# Editing a minibinder against a HigA family antidote protein

A methionine on one of the target's helices marks this site, with a proline and a tyrosine nearby and a stretch rich in arginine and lysine alongside. The target is a bacterial addiction module antidote protein of the HigA family, and the binder is a helical minibinder of 92 residues.

Target sequence: MKESQSITSGEILLEKFMKPHGLSQYALAKELAVSPMRISEIVRGKRAITADTALRLGIYFGTGPDYWLRIQSECDLRKARLQAGKKIAHKVKPRVVAA

Starting binder: EEEFFELFPKALGPATAKKLYKLLEKYLAAASKNDAGDADGRRIDRLFDRLVDLMWFYIDKNGLDDEYRQYDDDDDDDEFWEIMLAAFRRAQ

This is the structural model for those sequences.
């Protein structure tokens, strides 16, 4: 099931931006002035969309960089929760603060 | 071809180096002619993904994981790609 797999920021880039615009990894890399290795690794979920990449994508696709950084942060947080969320919640207690 | 192998560390091995060279040659020829994301573009991207897998095999074999495989550092991919292109061009 798709829910048992982590949806990556690279999957969103591929499915929602590259495929609908007919862009290969080579073509996108050329337009962003980055290596095709960077694009391949991002699309395959092996590399994060960093601030540098987010700036380039934000310009090229007209989304602004915040769009990409928010997606990346959401994917990273979801992955961390799946991997260690219960362990972390067991070890870390909220600071007791009387509101 | 053989000059390309001289520019890579010996841990790569001649068979892997030849495969890497052939995949890179095929990819660059195909990519320069077709940069669209259609069916041919997806085939070209799959060839490149195999090339990237061989490059990571090289990085893992040489104990360079900490230097080149950091999830949030994209400069390493660009740098390694440029080194590989330089080696390929010298072997032409």
């Amino acid at each position: 099931m798709k829910e048992s797999q982590s949806i990556t920021s690279g999957e969103i880039l591929l499915e929602k931006f590259m495929k609908p615009h007919g862009l290969s990894q080579y073509a996108l890399a050329k337009e962003l002035a980055v290596s095709p290795m960077r694009i391949s690794e991002i699309v395959r979920g092996k590399r994060a969309i960093t601030a540098d990449t987010a700036l380039r994508l934000g310009i090229y696709f007209g989304t602004g960089p915040d769009y990409w950084l928010r997606i990346q942060s959401e994917c990273d947080l979801r992955k961390a929760r799946l991997q260690a969320g219960k362990k972390i919640a067991h070890k870390v207690k909220p600071r007791v603060v009387a509101a | 071809e053989e000059e390309f192998f001289e520019l890579f560390p010996k841990a790569l091995g001649p068979a892997t180096a030849k495969k890497l060279y052939k995949l890179l040659e095929k990819y660059l020829a195909a990519a320069s002619k077709n940069d669209a994301g259609d069916a041919d573009g997806r085939r070209i991207d799959r060839l490149f993904d195999r090339l990237v897998d061989l490059m990571w095999f090289y990085i893992d074999k040489n104990g360079l994981d900490d230097e080149y495989r950091q999830y949030d550092d994209d400069d390493d991919d660009d740098e390694f790609w440029e080194i590989m292109l330089a080696a390929f061009r010298r072997a032409q």

Every structure and outcome here is computed, not measured in an experiment. Each round edits the running best binder, at first the starting design, and is compared with it.

## Round 1: Asp77 to Glu

With Asp77 to Glu, is binding tightened or loosened? Seemingly neither, in the prediction, so the starting design stays.

On binder helix 5, Asp77 rests against the target's Met37, Arg38 and like-charged Glu41, and forms a salt bridge with its Arg47. The longer glutamate keeps no steady contact. New packing elsewhere, including binder Ile44 on target Tyr26, may offset the loss.

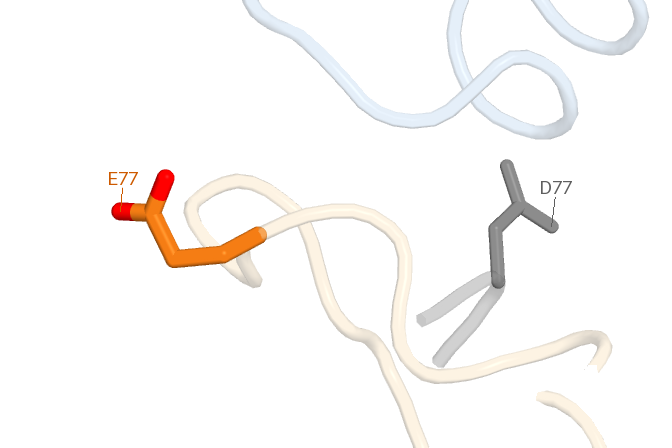
Asp77 to Glu, with the old side chain gray and the new one orange; target residues, blue in these close-ups, are too distant to appear here. Dashes in these pictures mark polar contacts in a single prediction; the description keeps to bonds found in a majority of the models.

## Round 2: Ala31 to Val, Arg42 to Lys, Arg69 to Lys and Gln92 to Thr

Is the version with these four edits a better binder than the running best? Yes, it is predicted to be better, and all four are carried forward.

On helix 2, Val31 packs against target Tyr26 as alanine did. Binder Arg69, on helix 4, sits near the target's positive Lys46, whereas Lys69 has no steady contact, which may ease repulsion. Positions 42 and 92 stay off the interface. The pose also shifts, and binder Tyr68 gains a hydrogen bond to target Glu41. No single edit can take the credit.

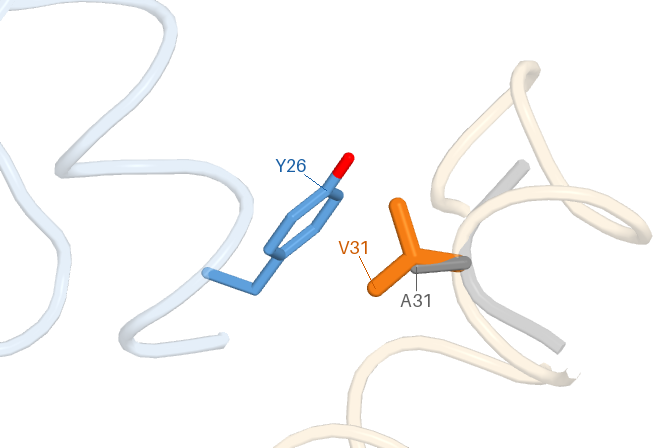
Ala31 to Val, beside target Tyr26.

## Round 3: Gly41 to Ala, Asp45 to Glu, Asp78 to Glu and Phe80 to Leu

What effect do these edits have on binding? A very unfavourable one: predicted binding suffers greatly, and they are dropped.

In the running best, Asp45 on helix 3 touches target Ser24 and hydrogen-bonds to the backbone of target Gln25, while Phe80 on helix 5 lies against target Met37. Binder Gly41 and Asp78 only graze the site. The variant cannot be placed reliably, so the damage cannot be traced to one edit.

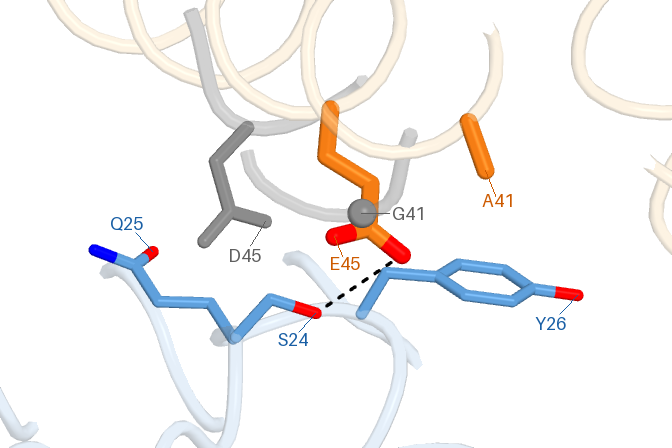
Asp45 to Glu and Gly41 to Ala, with target Ser24, Gln25 and Tyr26.

## Round 4: Asp49 to Phe, Asp53 to Gln, Asp74 to Asn and Asp78 to Gln

Do these edits tighten or loosen binding? They loosen it greatly, by the look of the prediction, and none is kept.

Beforehand, Asp53 on helix 3 forms a salt bridge with target Arg44, and Asp74 in a loop forms one with target Arg47. The other two aspartates make only glancing contact. No dependable pose emerges afterwards. Removing four negative charges beside a positive surface is a plausible cause, though their separate roles are unknown.

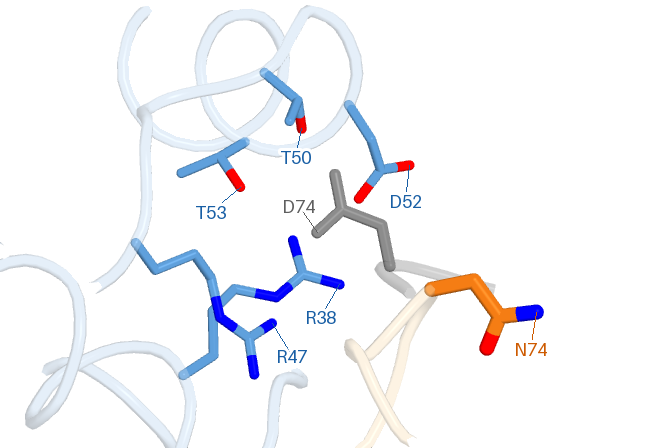
Asp74 to Asn, laid onto the earlier pose, with target Arg38, Arg47, Thr50, Asp52 and Thr53.

## Round 5: Asp45 to Asn

Does Asp45 to Asn make a better binder than the running best? Yes, it is modelled as better and becomes the running best.

This helix 3 residue keeps its contact with target Ser24 and trades a hydrogen bond to the target's Gln25 backbone for packing against its Tyr26. A neutral amide probably costs less to tuck against an aromatic ring than a charged carboxylate does. The gain comes despite binder Asp53 losing its salt bridge with target Arg44.

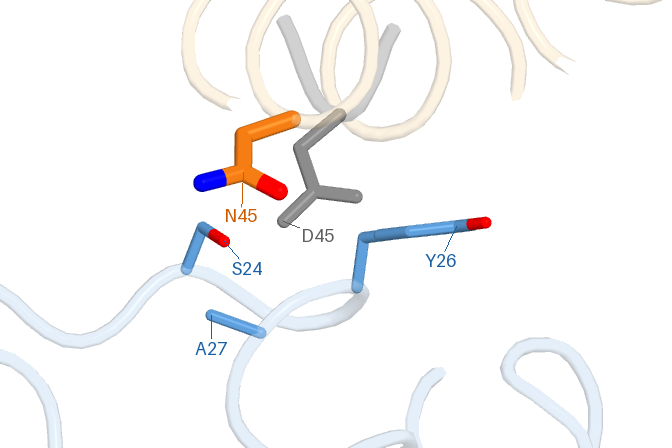
Asp45 to Asn, with target Ser24, Tyr26 and Ala27.

## Round 6: Tyr27 to Phe

How does Tyr27 to Phe affect binding? Very unfavourably: computed binding falls sharply, so tyrosine stays.

Either ring on helix 2 lies against target Tyr26. Elsewhere, binder Phe48 and Asp77 lose their packing on target Met37, although binder Tyr68 gains some. The hydroxyl may help set the binder's position, but the local contacts do not explain so large a loss.

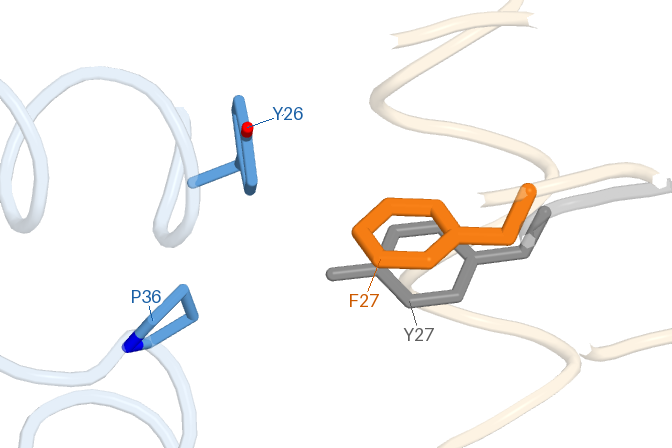
Tyr27 to Phe, with target Tyr26 and Pro36.

## Round 7: Asp49 to His, Lys69 to Tyr, Gln70 to Glu and Phe80 to Met

With these edits, is binding tighter or looser? Far looser, the prediction suggests, and the running best stands.

Before the edits, Gln70 on helix 4 meets target Arg47 and Phe80 on helix 5 meets target Met37, while binder Asp49 and Lys69 merely brush the site. The variant has no trustworthy placement. Positions 49 and 80 each feature in an earlier unsuccessful group, which casts suspicion on them without isolating either.

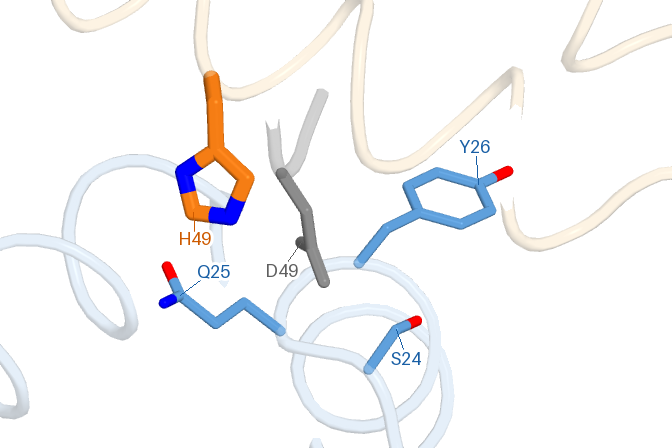
Asp49 to His, with target Ser24, Gln25 and Tyr26.

## Round 8: Gly41 to Lys

Is the Gly41 to Lys version better than the running best? No, they are predicted to be on par, and glycine stays.

Neither residue at this loop position holds a contact with the target, so the lysine can presumably sit in solvent.

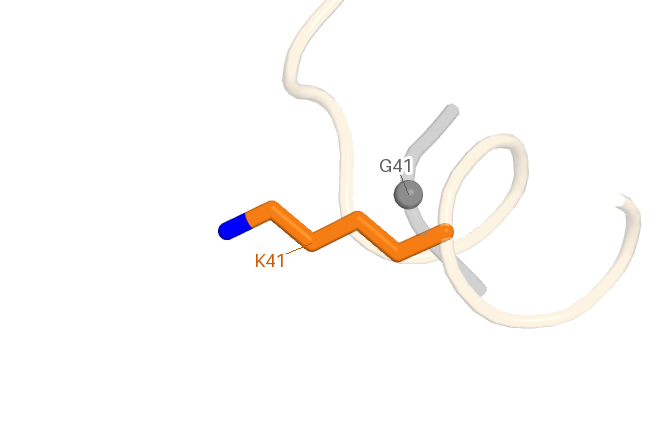
Gly41 to Lys, with no target residue near enough to draw.

## Round 9: Glu3 to Thr

What does Glu3 to Thr do to binding? The effect is favourable: predicted binding improves, and the edit is carried forward.

Position 3 lies in a loop near the binder's start and has no steady target contact either way. Elsewhere, binder Asp49 gains a hydrogen bond to the backbone of target Tyr26, binder Asp53 gains one to target Gln25, and binder Asp65 settles against target Lys46. The benefit appears indirect, by a route the contacts do not reveal.

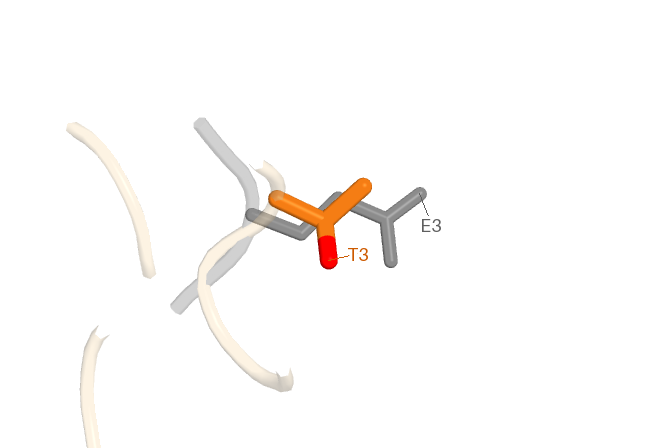
Edit Glu3 to Thr, with no target residue in range.

## Round 10: Ile44 to Val, Phe48 to Lys, Phe57 to Arg and Phe80 to Tyr

Is binding tightened or loosened by this set? Greatly loosened, as modelled, so the set is discarded.

On helix 3, Phe48 nestles among the target's Gln25, Tyr26, Pro36, Met37 and Ser40, and binder Ile44 also meets that tyrosine. Binder Phe57 skims target Arg44, and binder Phe80 rests on target Met37. The variant's pose is uncertain. A charged lysine would probably suit the largely nonpolar surroundings of position 48 poorly, but three other edits accompany it.

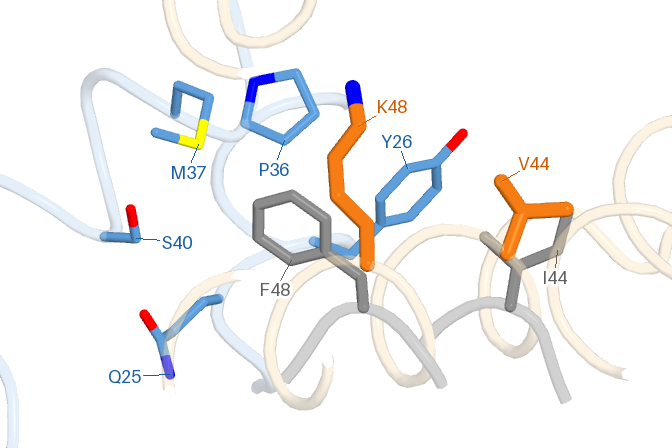
Phe48 to Lys and Ile44 to Val, laid onto the earlier pose, with target Gln25, Tyr26, Pro36, Met37 and Ser40.

## Round 11: Tyr27 to Phe

With Thr3 now in the binder, does Tyr27 to Phe beat the running best? No, it is predicted to be a poorer binder and is not kept.

The ring still meets target Tyr26, but binder Asp49 loses its hydrogen bonds to the backbone of target Gln25 and Tyr26, gaining one to the Gln25 side chain. The penalty is smaller than in round 6, and both results suggest an indirect role for the hydroxyl.

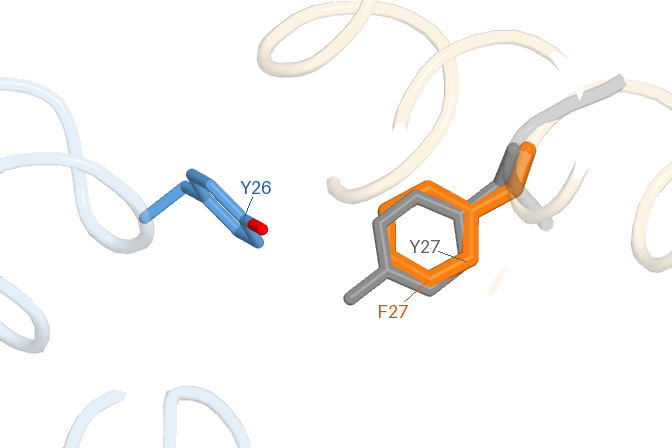
Tyr27 to Phe, beside target Tyr26.

## Round 12: Gly37 to Ser

What is the effect of Gly37 to Ser? Strongly unfavourable: expected binding suffers badly, and glycine remains.

This binder loop residue has no steady target contact, yet with serine the complex cannot be modelled with confidence. Glycine allows backbone angles that other residues resist, so the loop's shape may depend on it.

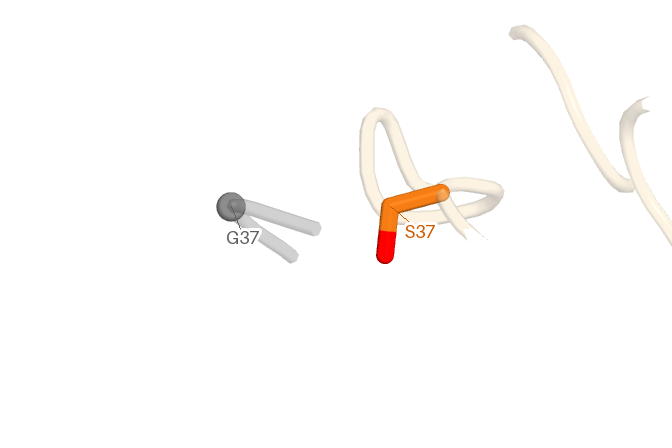
Gly37 to Ser, laid onto the earlier pose, with no target residue close enough to show.

## Round 13: Leu7 to Lys

Does Leu7 to Lys tighten or loosen binding? Seemingly neither, as computed, so leucine stays.

This helix 1 position is off the interface with either side chain. Binder Trp56 loses its packing against target Ser40, at no evident cost.

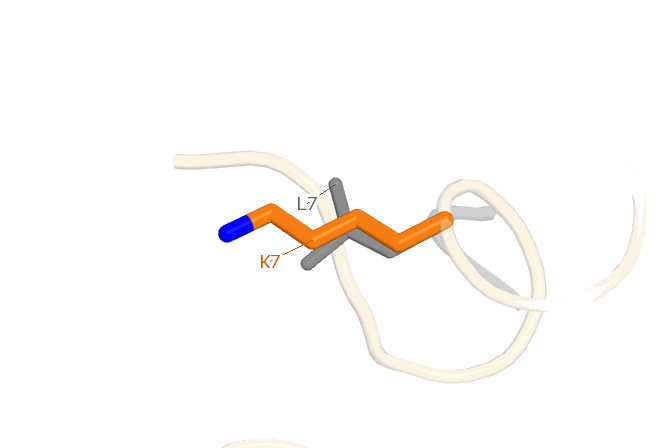
Leu7 to Lys, with no target residue within drawing distance.

## Round 14: Tyr68 to Leu

Is the Tyr68 to Leu version the better binder? No, it is modelled as poorer and is set aside.

From helix 4, Tyr68 both lies against target Glu41 and hydrogen-bonds to it. Leucine, shorter and lacking a hydroxyl, does neither, which probably accounts for part of the decline. Binder Phe48 also slips off target Met37.

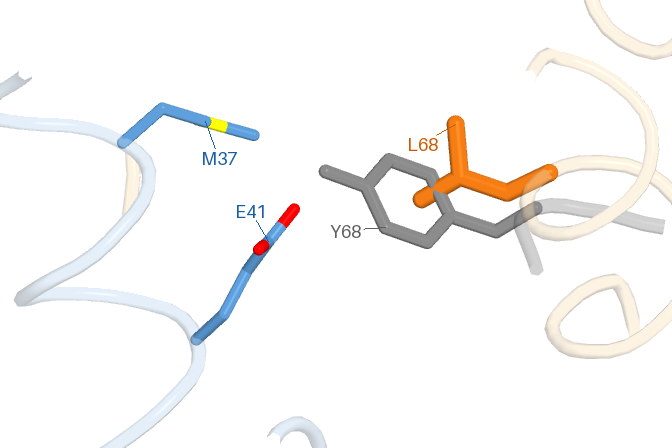
Tyr68 to Leu, with target Met37 and Glu41.

## Round 15: Phe48 to His

How does binding respond to Phe48 to His? Very unfavourably: predicted binding drops steeply, and phenylalanine is retained.

Histidine still reaches the target's Pro36 and Met37 but no longer packs against its Gln25, Tyr26 or Ser40. The smaller, more polar ring seems unable to span this surface. Next door, binder Asp49 loses its hydrogen bonds to the target backbone.

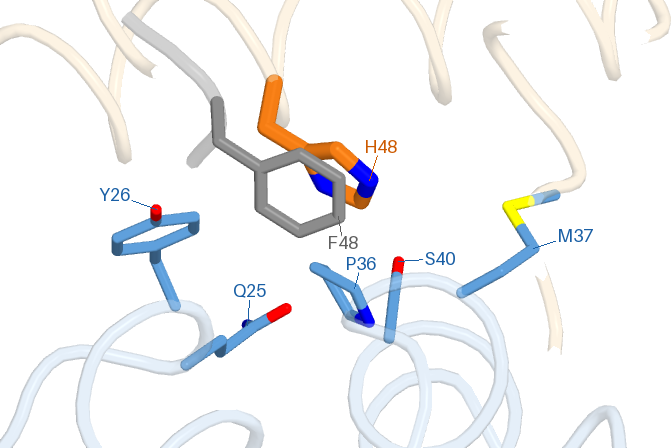
Phe48 to His, with target Gln25, Tyr26, Pro36, Met37 and Ser40.

## Round 16: Asp65 to Asn

With Asp65 to Asn, is binding tightened or loosened? Loosened, going by the prediction, so aspartate stays.

Asp65 on helix 4 packs against target Lys46 and forms a salt bridge with it, whereas asparagine offers only a hydrogen bond. Binder Asp49 and Asp53 also lose hydrogen bonds. The swap that helps at position 45 probably hurts here because this charge has a positive partner.

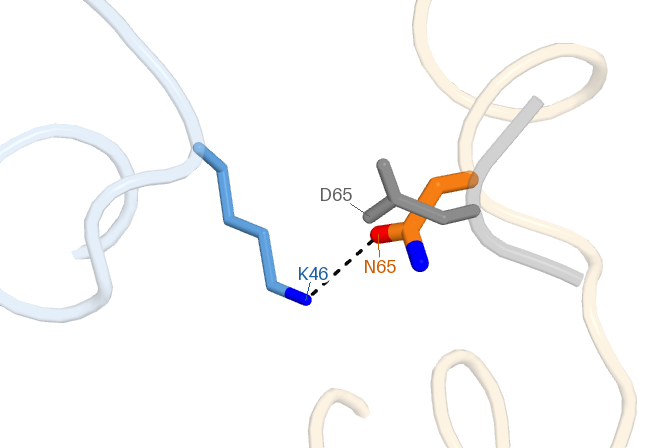
Asp65 to Asn, beside target Lys46.

## Round 17: Phe48 to Tyr

Does Phe48 to Tyr give a better binder than the running best? No, it is predicted to be far poorer and is dropped.

Tyrosine rests on the target's Tyr26 and Pro36 and hydrogen-bonds to the backbone of its Pro36 and Met37, but gives up packing on its Gln25, Met37 and Ser40. As with histidine, a more polar ring appears to spoil the fit, and the new hydrogen bonds do not compensate.

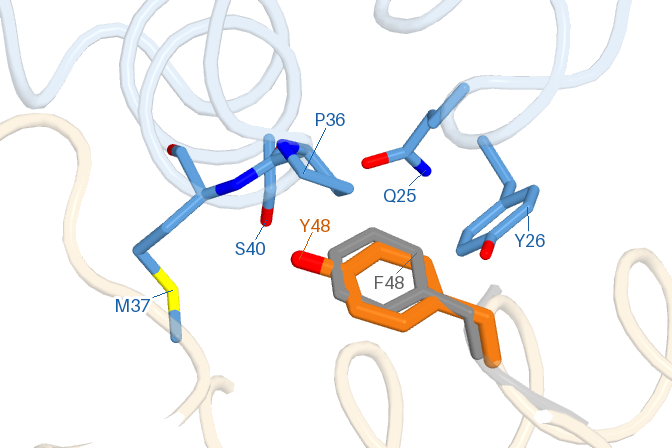
Phe48 to Tyr, with target Gln25, Tyr26, Pro36, Met37 and Ser40.

## The final design and what the target wants

The overall best is the round 9 design, carrying Glu3 to Thr, Ala31 to Val, Arg42 to Lys, Asp45 to Asn, Arg69 to Lys and Gln92 to Thr. It is predicted to bind far better than the start, with a confidently modelled interface.

Final binder: EETFFELFPKALGPATAKKLYKLLEKYLAAVSKNDAGDADGKRINRLFDRLVDLMWFYIDKNGLDDEYKQYDDDDDDDEFWEIMLAAFRRAT

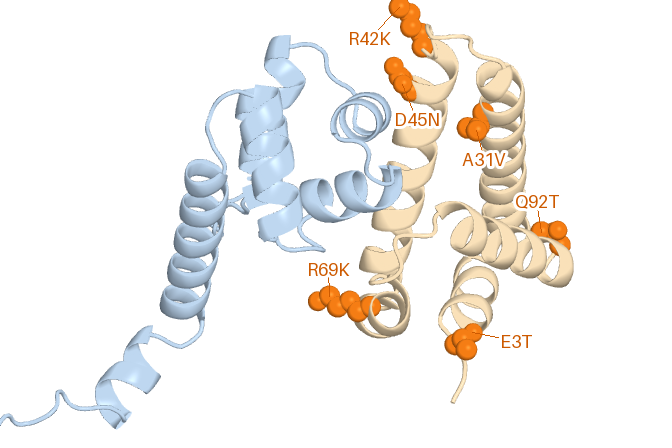
The final complex, with the target pale blue, the binder pale orange and the side chains that differ from the start as orange spheres.

The predictions favour phenylalanine at binder position 48, spanning the target's Tyr26, Pro36 and Met37. Around it, binder Tyr27, Ile44 and a neutral Asn45 meet target Tyr26, while binder Met55, Phe80 and Trp81 cover target Met37. Of these surrounding positions, only 27 and 45 are tested singly.

Polar contacts complete the interface. Binder Asp49 bonds to the backbone of target Gln25 and Tyr26, and binder Trp56 lies across the target's Ser40, Glu41, Arg44 and Lys46. Single edits support a tyrosine at 68 for target Glu41 and an acid at 65 for target Lys46. Binder Asp60 and Asp75 add salt bridges to the same positive stretch, though neither is tested.

The predictions disfavour a polar ring at 48, loss of the hydroxyl at 27, leucine at 68, neutralising Asp65 or several aspartates together, and serine in place of the binder's loop Gly37, even though that glycine makes no steady contact with the target.